Client: My target is benzoylsuccinyl-CoA thiolase from Actinomycetota, possibly just one domain: MGEPMKQTPVLEGAFVSDPEPALVGSRCRSCETVAFPAGFTCPNPRCAHKDVVATPLSRIGRLASWTTVHFPPPPPFVAPDPFVPITVVEVEFVSEGIQVVGPLAGGSVDQLRMGMAMETVVEPYYSDDSGEVIGWKFRPAGGDAHE

My starting minibinder is: RRWRRRAFFAMFRPDSPDEPLGAMLLRRPDGNKYLVFLYRRGDKYGLWIINADARESEEVVADTEEELDEYLDRHFRRR

Modelled complex:
Amino acid sequence: MGEPMKQTPVLEGAFVSDPEPALVGSRCRSCETVAFPAGFTCPNPRCAHKDVVATPLSRIGRLASWTTVHFPPPPPFVAPDPFVPITVVEVEFVSEGIQVVGPLAGGSVDQLRMGMAMETVVEPYYSDDSGEVIGWKFRPAGGDAHE
Amino acid sequence: RRWRRRAFFAMFRPDSPDEPLGAMLLRRPDGNKYLVFLYRRGDKYGLWIINADARESEEVVADTEEELDEYLDRHFRRR
Repeated sequence: MGEPMKQTPVLEGAFVSDPEPALVGSRCRSCETVAFPAGFTCPNPRCAHKDVVATPLSRIGRLASWTTVHFPPPPPFVAPDPFVPITVVEVEFVSEGIQVVGPLAGGSVDQLRMGMAMETVVEPYYSDDSGEVIGWKFRPAGGDAHE
Repeated sequence: RRWRRRAFFAMFRPDSPDEPLGAMLLRRPDGNKYLVFLYRRGDKYGLWIINADARESEEVVADTEEELDEYLDRHFRRR
């Protein structure tokens, strides 16, 4: 109660929470290749510049695939104890030209439809002795607030 | 469009010697889905290939990440 909850990102620099949750990748200034996680150089071997900058990815992508894992993944992955099945979704970020995999947040598997809008959120993956480990997840985009 | 299967999902075990590098949902030609984790262990690279439907897993180890990308292209990609 009186101590601040410590939060550690599951992967440093891979996402931001402000002003809104978004993944952070890299974009090559020369060939425009986007990568996630962000690279230190351009992954295109033909690229003369090798000059990348950090870039927030779109907050909304399209559902490309999903599966529910019914047994603990092997190390190095952390699974809940007792184990609860984990639904994992693949989201396509069309303008960036990449797909990112993450846990489903909110909603149920029954709501999932190919191509549906999925929004990025940042939530705890698990807690350990040091506090919470936080990471990205994807949830069905709620009704558009502007409509 | 050369980075067609770079996706990331990680729920790290903090004391693991393995460094997670990415995760993908891929299909084999028979249509079954697999959750595939890419990792590095020292100077080697590995894939954990998890068949969520059949509750099976398999590990593939190689000297380079490129060898694992080629493995994935041969065994999972359908174009």

Where do they meet?

Consultant: The binder's early loop lies across target Val101, Pro103 and Trp136. Its strands cover target Ser65 to Thr67, Val88 and a proline-rich loop carrying Phe71 and Phe77. All structures and binding outcomes here are predictions, with no measurements behind them.

Client: What do R6K, P14N and M24A do?

Consultant: Predicted binding stays about the same, so the start remains the parent sequence. Binder Lys6 gains a salt bridge to target Glu90, but binder Ile50 leaves target Phe71. Binder positions 14 and 24 only graze the target, before and after.

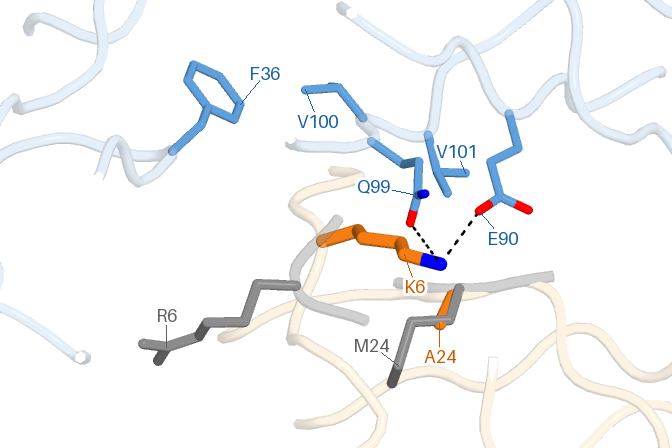
R6K and M24A near target Glu90, Gln99 and Val101, with old side chains gray, new ones orange and target residues blue. Dashes in these pictures mark polar contacts in a single prediction; the text goes by what most predictions agree on, which may be fewer bonds.

Client: And D18I, L25K and L35V?

Consultant: That design is predicted to bind far worse, with no reliable pose. In the parent sequence, Asp18 touches target Pro76, while Leu25 and Leu35 cover target Trp66 and Val88. Adding charge and trimming that nonpolar cover may both hurt.

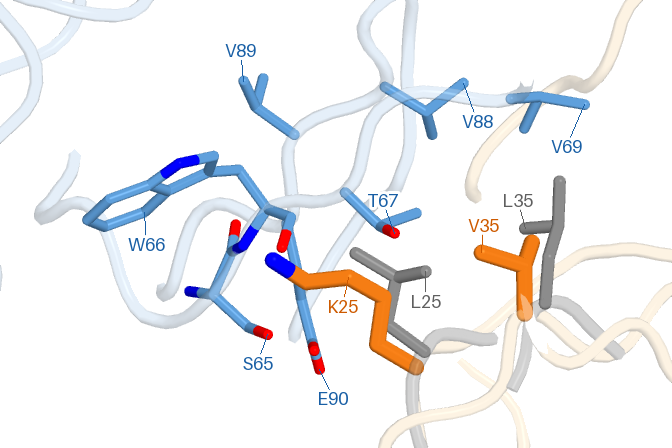
L25K and L35V laid onto the earlier pose, beside target Trp66, Thr67 and Val88.

Client: How about W3L with F8Y?

Consultant: Expected binding is similar, and neither is kept. Binder Leu3 trades target Thr33 for Asn44 and Pro45. Binder Tyr8 keeps target Leu11 and Trp136 and adds Phe36 and Pro37, without evident benefit.

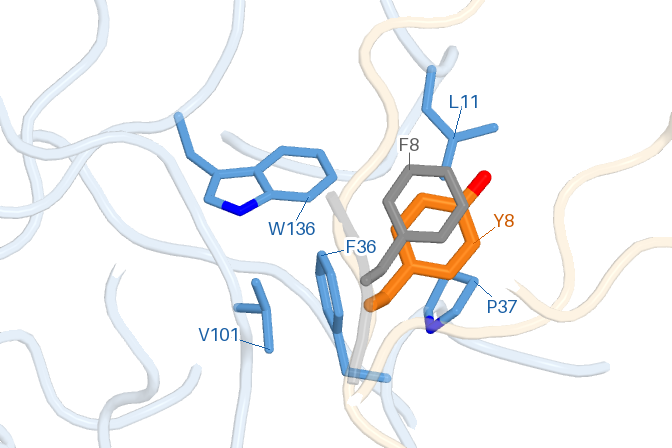
F8Y among target Leu11, Phe36, Pro37 and Trp136.

Client: W3Y with M11V?

Consultant: The prediction hardly moves, so the parent sequence stands. Binder Tyr3 gains a hydrogen bond to target Asn44. Binder Val11 loses methionine's contact with target Tyr125 but keeps the backbone bond to target Val78.

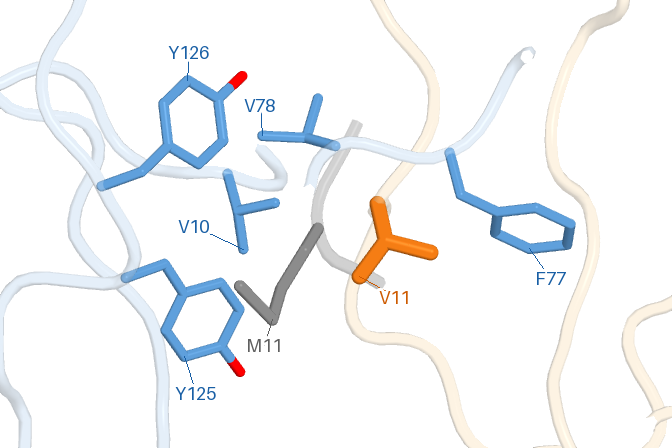
M11V beside target Val78 and Tyr125.

Client: What about R2E?

Consultant: It is predicted to bind about equally and is left behind. Neither side chain has a lasting target contact.

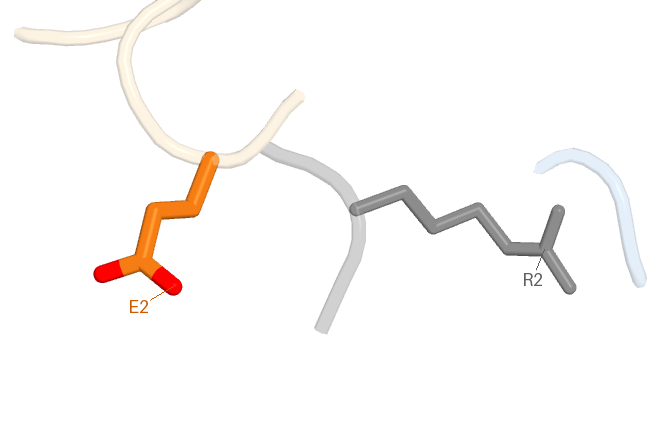
R2E, with the old binder laid onto the new pose and no target residue close enough to draw.

Client: L25I and A52T?

Consultant: This design is predicted to bind better and becomes the parent sequence. Binder Ile25, whose branched shape suits a strand, exchanges target Ser65 for Val88. Where alanine barely reached, binder Thr52 meets target Val69 and hydrogen-bonds to target Thr67 and, backbone to backbone, His70. Either change could be responsible.

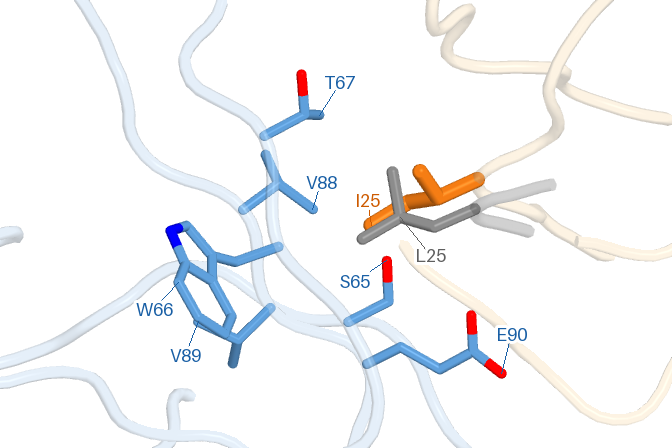
L25I beside target Trp66, Thr67 and Val88.

Client: What does T52Y do?

Consultant: It is predicted to bind worse, so threonine stays. Binder Tyr52 reaches target Phe71 but gives up the bonds to target Thr67 and His70. A small polar group probably fits this spot better than a ring.

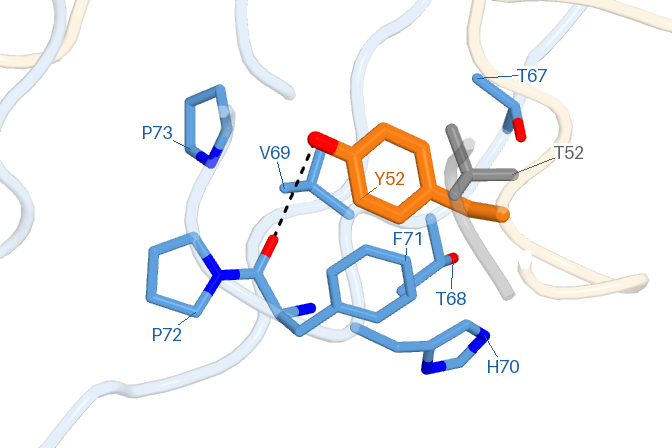
T52Y near target Thr67, Val69, His70 and Phe71.

Client: F9W, M11P and R55P?

Consultant: The design is predicted to bind better, and all three carry forward. Binder Phe9 only skims the target in the parent sequence; Trp9 spreads over target Val88, Val101 to Pro103 and Trp136, and hydrogen-bonds to target Tyr125. Binder Pro11 keeps the backbone bond to target Val78, and binder Pro55 stays against target Phe71. The larger ring and stiffer loops may each help.

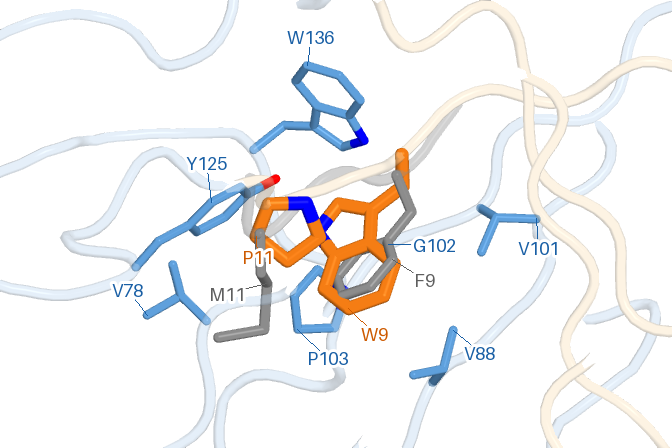
F9W and M11P with target Val78, Val101, Tyr125 and Trp136.

Client: R1Q, L35E and F37M?

Consultant: Predicted binding is worse, so they are dropped. Binder Gln1 removes a like charge near target Arg46, and binder Met37 still meets target Phe77. However, binder Glu35 loses leucine's packing against target Val88, and charge among valines is a plausible cost.

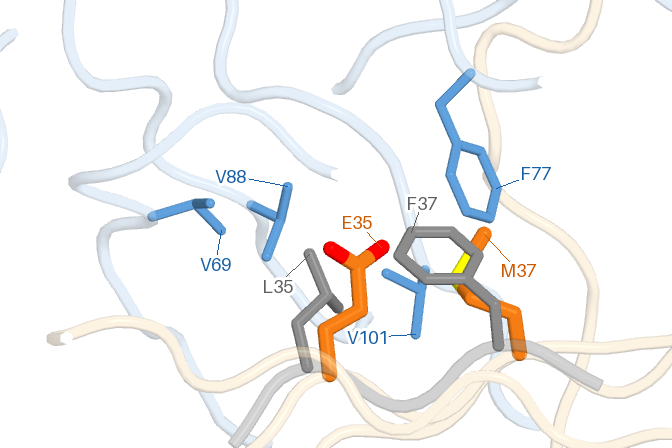
L35E and F37M near target Val69, Phe77, Val88 and Val101.

Client: R4M, A54K and P55L?

Consultant: Modelled binding is level with the parent sequence, which stays. Binder Leu55 meets target Phe71 as proline does, while binder positions 4 and 54 remain peripheral.

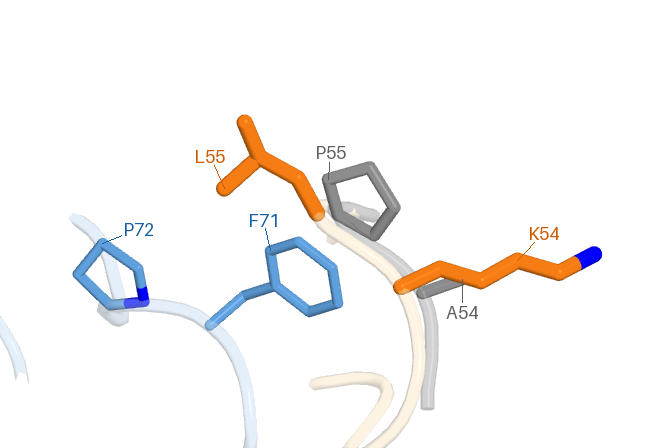
P55L and A54K beside target Phe71 and Pro72.

Client: And G46R?

Consultant: With arginine, the design is predicted to bind better and becomes the parent sequence. This strand position has no stable target contact either way, so its own contacts offer no explanation. The effect may be indirect: binder Arg5, Trp9 and Trp48 gain target Val34, Phe77 and Pro73, respectively, though other contacts disappear.

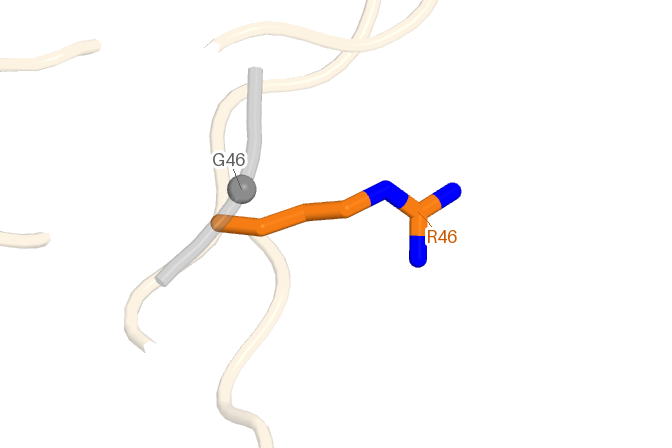
G46R, with no target residue close enough to draw.

Client: W9F with I25L?

Consultant: That design is predicted to bind far worse. Binder Phe9 loses target Phe77, Val88 and Trp136, plus the hydrogen bond to target Tyr125. Binder Leu25 keeps isoleucine's partners, which points toward the smaller ring without clearing leucine.

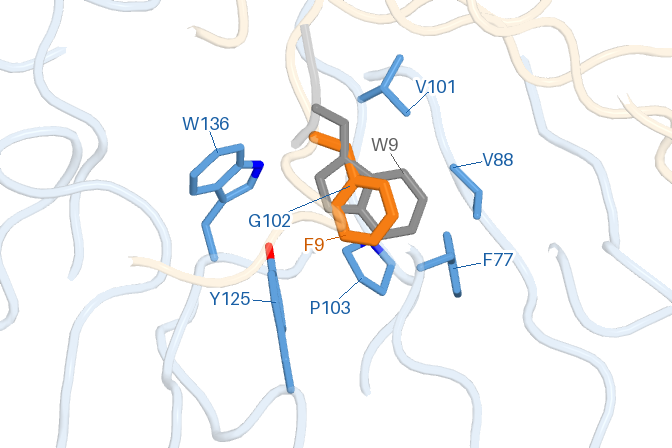
W9F among target Phe77, Val88, Tyr125 and Trp136.

Client: W9F with P11M?

Consultant: Expected binding is worse, and the parent sequence holds. Binder Phe9 retains target Val88 here but cannot donate tryptophan's hydrogen bond. Binder Met11 adds target Tyr125 and Val78, while binder Arg5, Ala7 and Phe8 lose contacts.

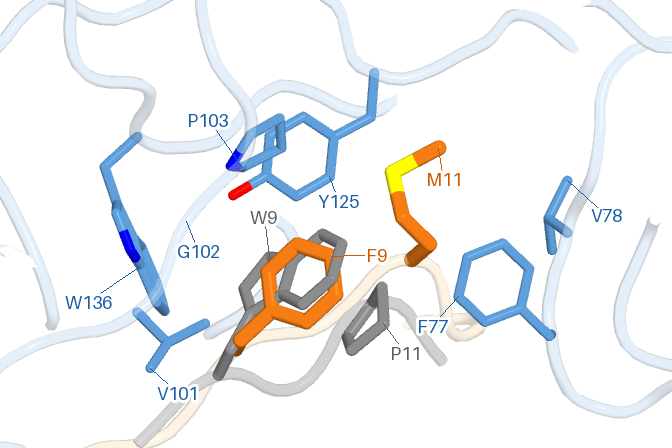
W9F and P11M near target Phe77, Val78, Tyr125 and Trp136.

Client: P11F alone?

Consultant: It is predicted to bind worse, so proline stays. Binder Phe11 adds target Ile86, Pro103 and Val78, yet binder Arg5, Ala7 and Phe8 lose the same contacts as with methionine. Proline may hold the loop in a shape that serves its neighbours.

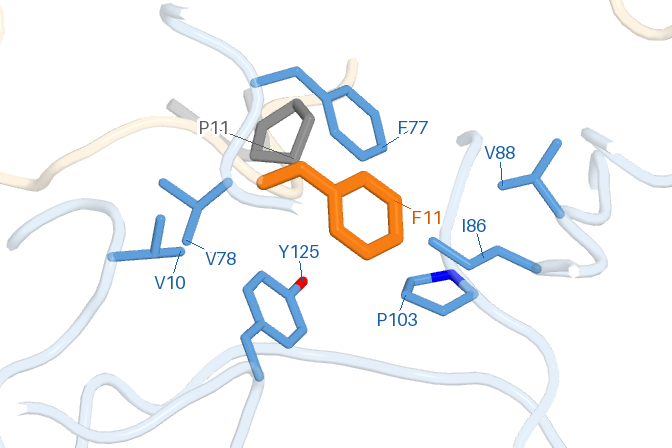
P11F beside target Phe77, Val78, Ile86 and Pro103.

Client: R1Y, R13L and I25E?

Consultant: Predicted binding is far worse, and none is kept. Binder positions 1 and 13 have little or no contact either way. Binder Glu25 hydrogen-bonds to target Thr67 but abandons target Ser65, Trp66, Val88 and Val89, suggesting this patch needs nonpolar cover.

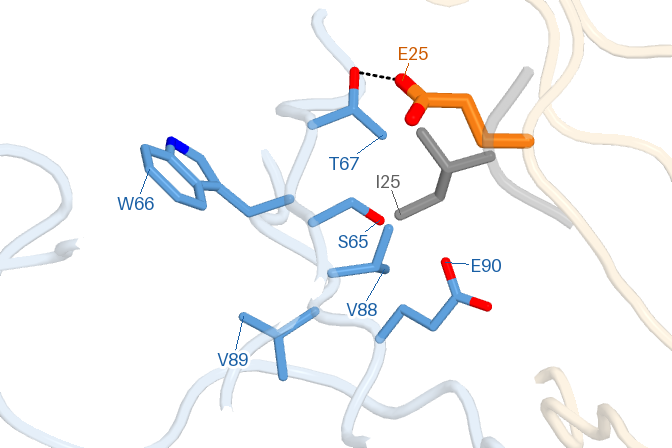
I25E near target Trp66, Thr67, Val88 and Glu90.

Client: What about A10K?

Consultant: The design is predicted to bind better, so lysine is kept. Alanine scarcely reaches the target, whereas binder Lys10 rests on target Val10 and Leu11, presumably through its hydrocarbon stem. Binder Pro11 also regains its backbone bond to target Val78.

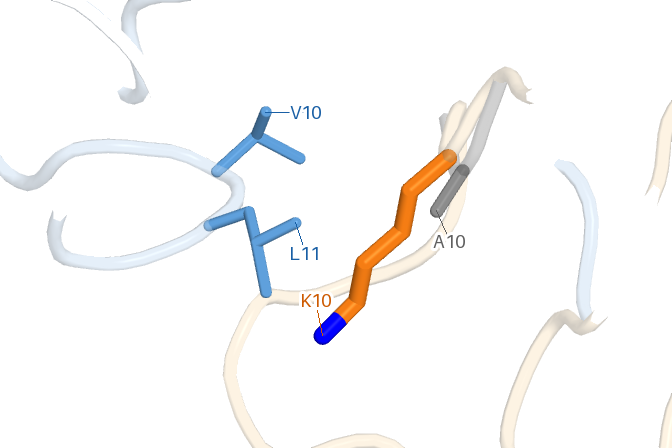
A10K beside target Val10 and Leu11.

Client: Which design is best overall?

Consultant: That one, predicted to bind far better than the start. It carries F9W, A10K, M11P, L25I, G46R, A52T and R55P: RRWRRRAFWKPFRPDSPDEPLGAMILRRPDGNKYLVFLYRRGDKYRLWIINTDAPESEEVVADTEEELDEYLDRHFRRR

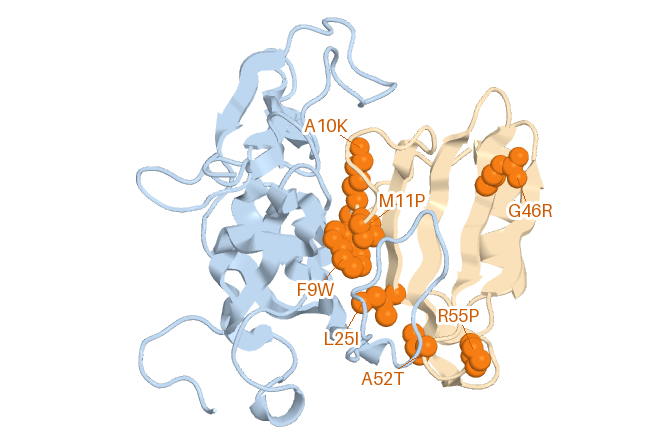
The final complex, with the target pale blue, the binder pale orange and side chains that differ from the start as orange spheres.

Client: So what does this target want?

Consultant: The predictions favor broad nonpolar cover with well-placed hydrogen bonds. In the binder's early loop, that means aromatic Phe8 and Trp9 around target Val101 and Trp136, a long side chain like Lys10, and rigid Pro11. On the binder's strands, aliphatic Ile25 and Leu35 cover target Val88, while Phe37 and Trp48 meet the target's proline-rich loop. Small, polar binder Thr52 suits target Thr67 to His70, and binder Arg46 is favored for unclear reasons.

They argue against a bulky ring at binder position 11 or 52 and, judging from combined changes, against charge at 25 or 35 or a smaller ring at 9. Extra contacts alone do not guarantee better predicted binding, especially when neighbouring residues lose theirs.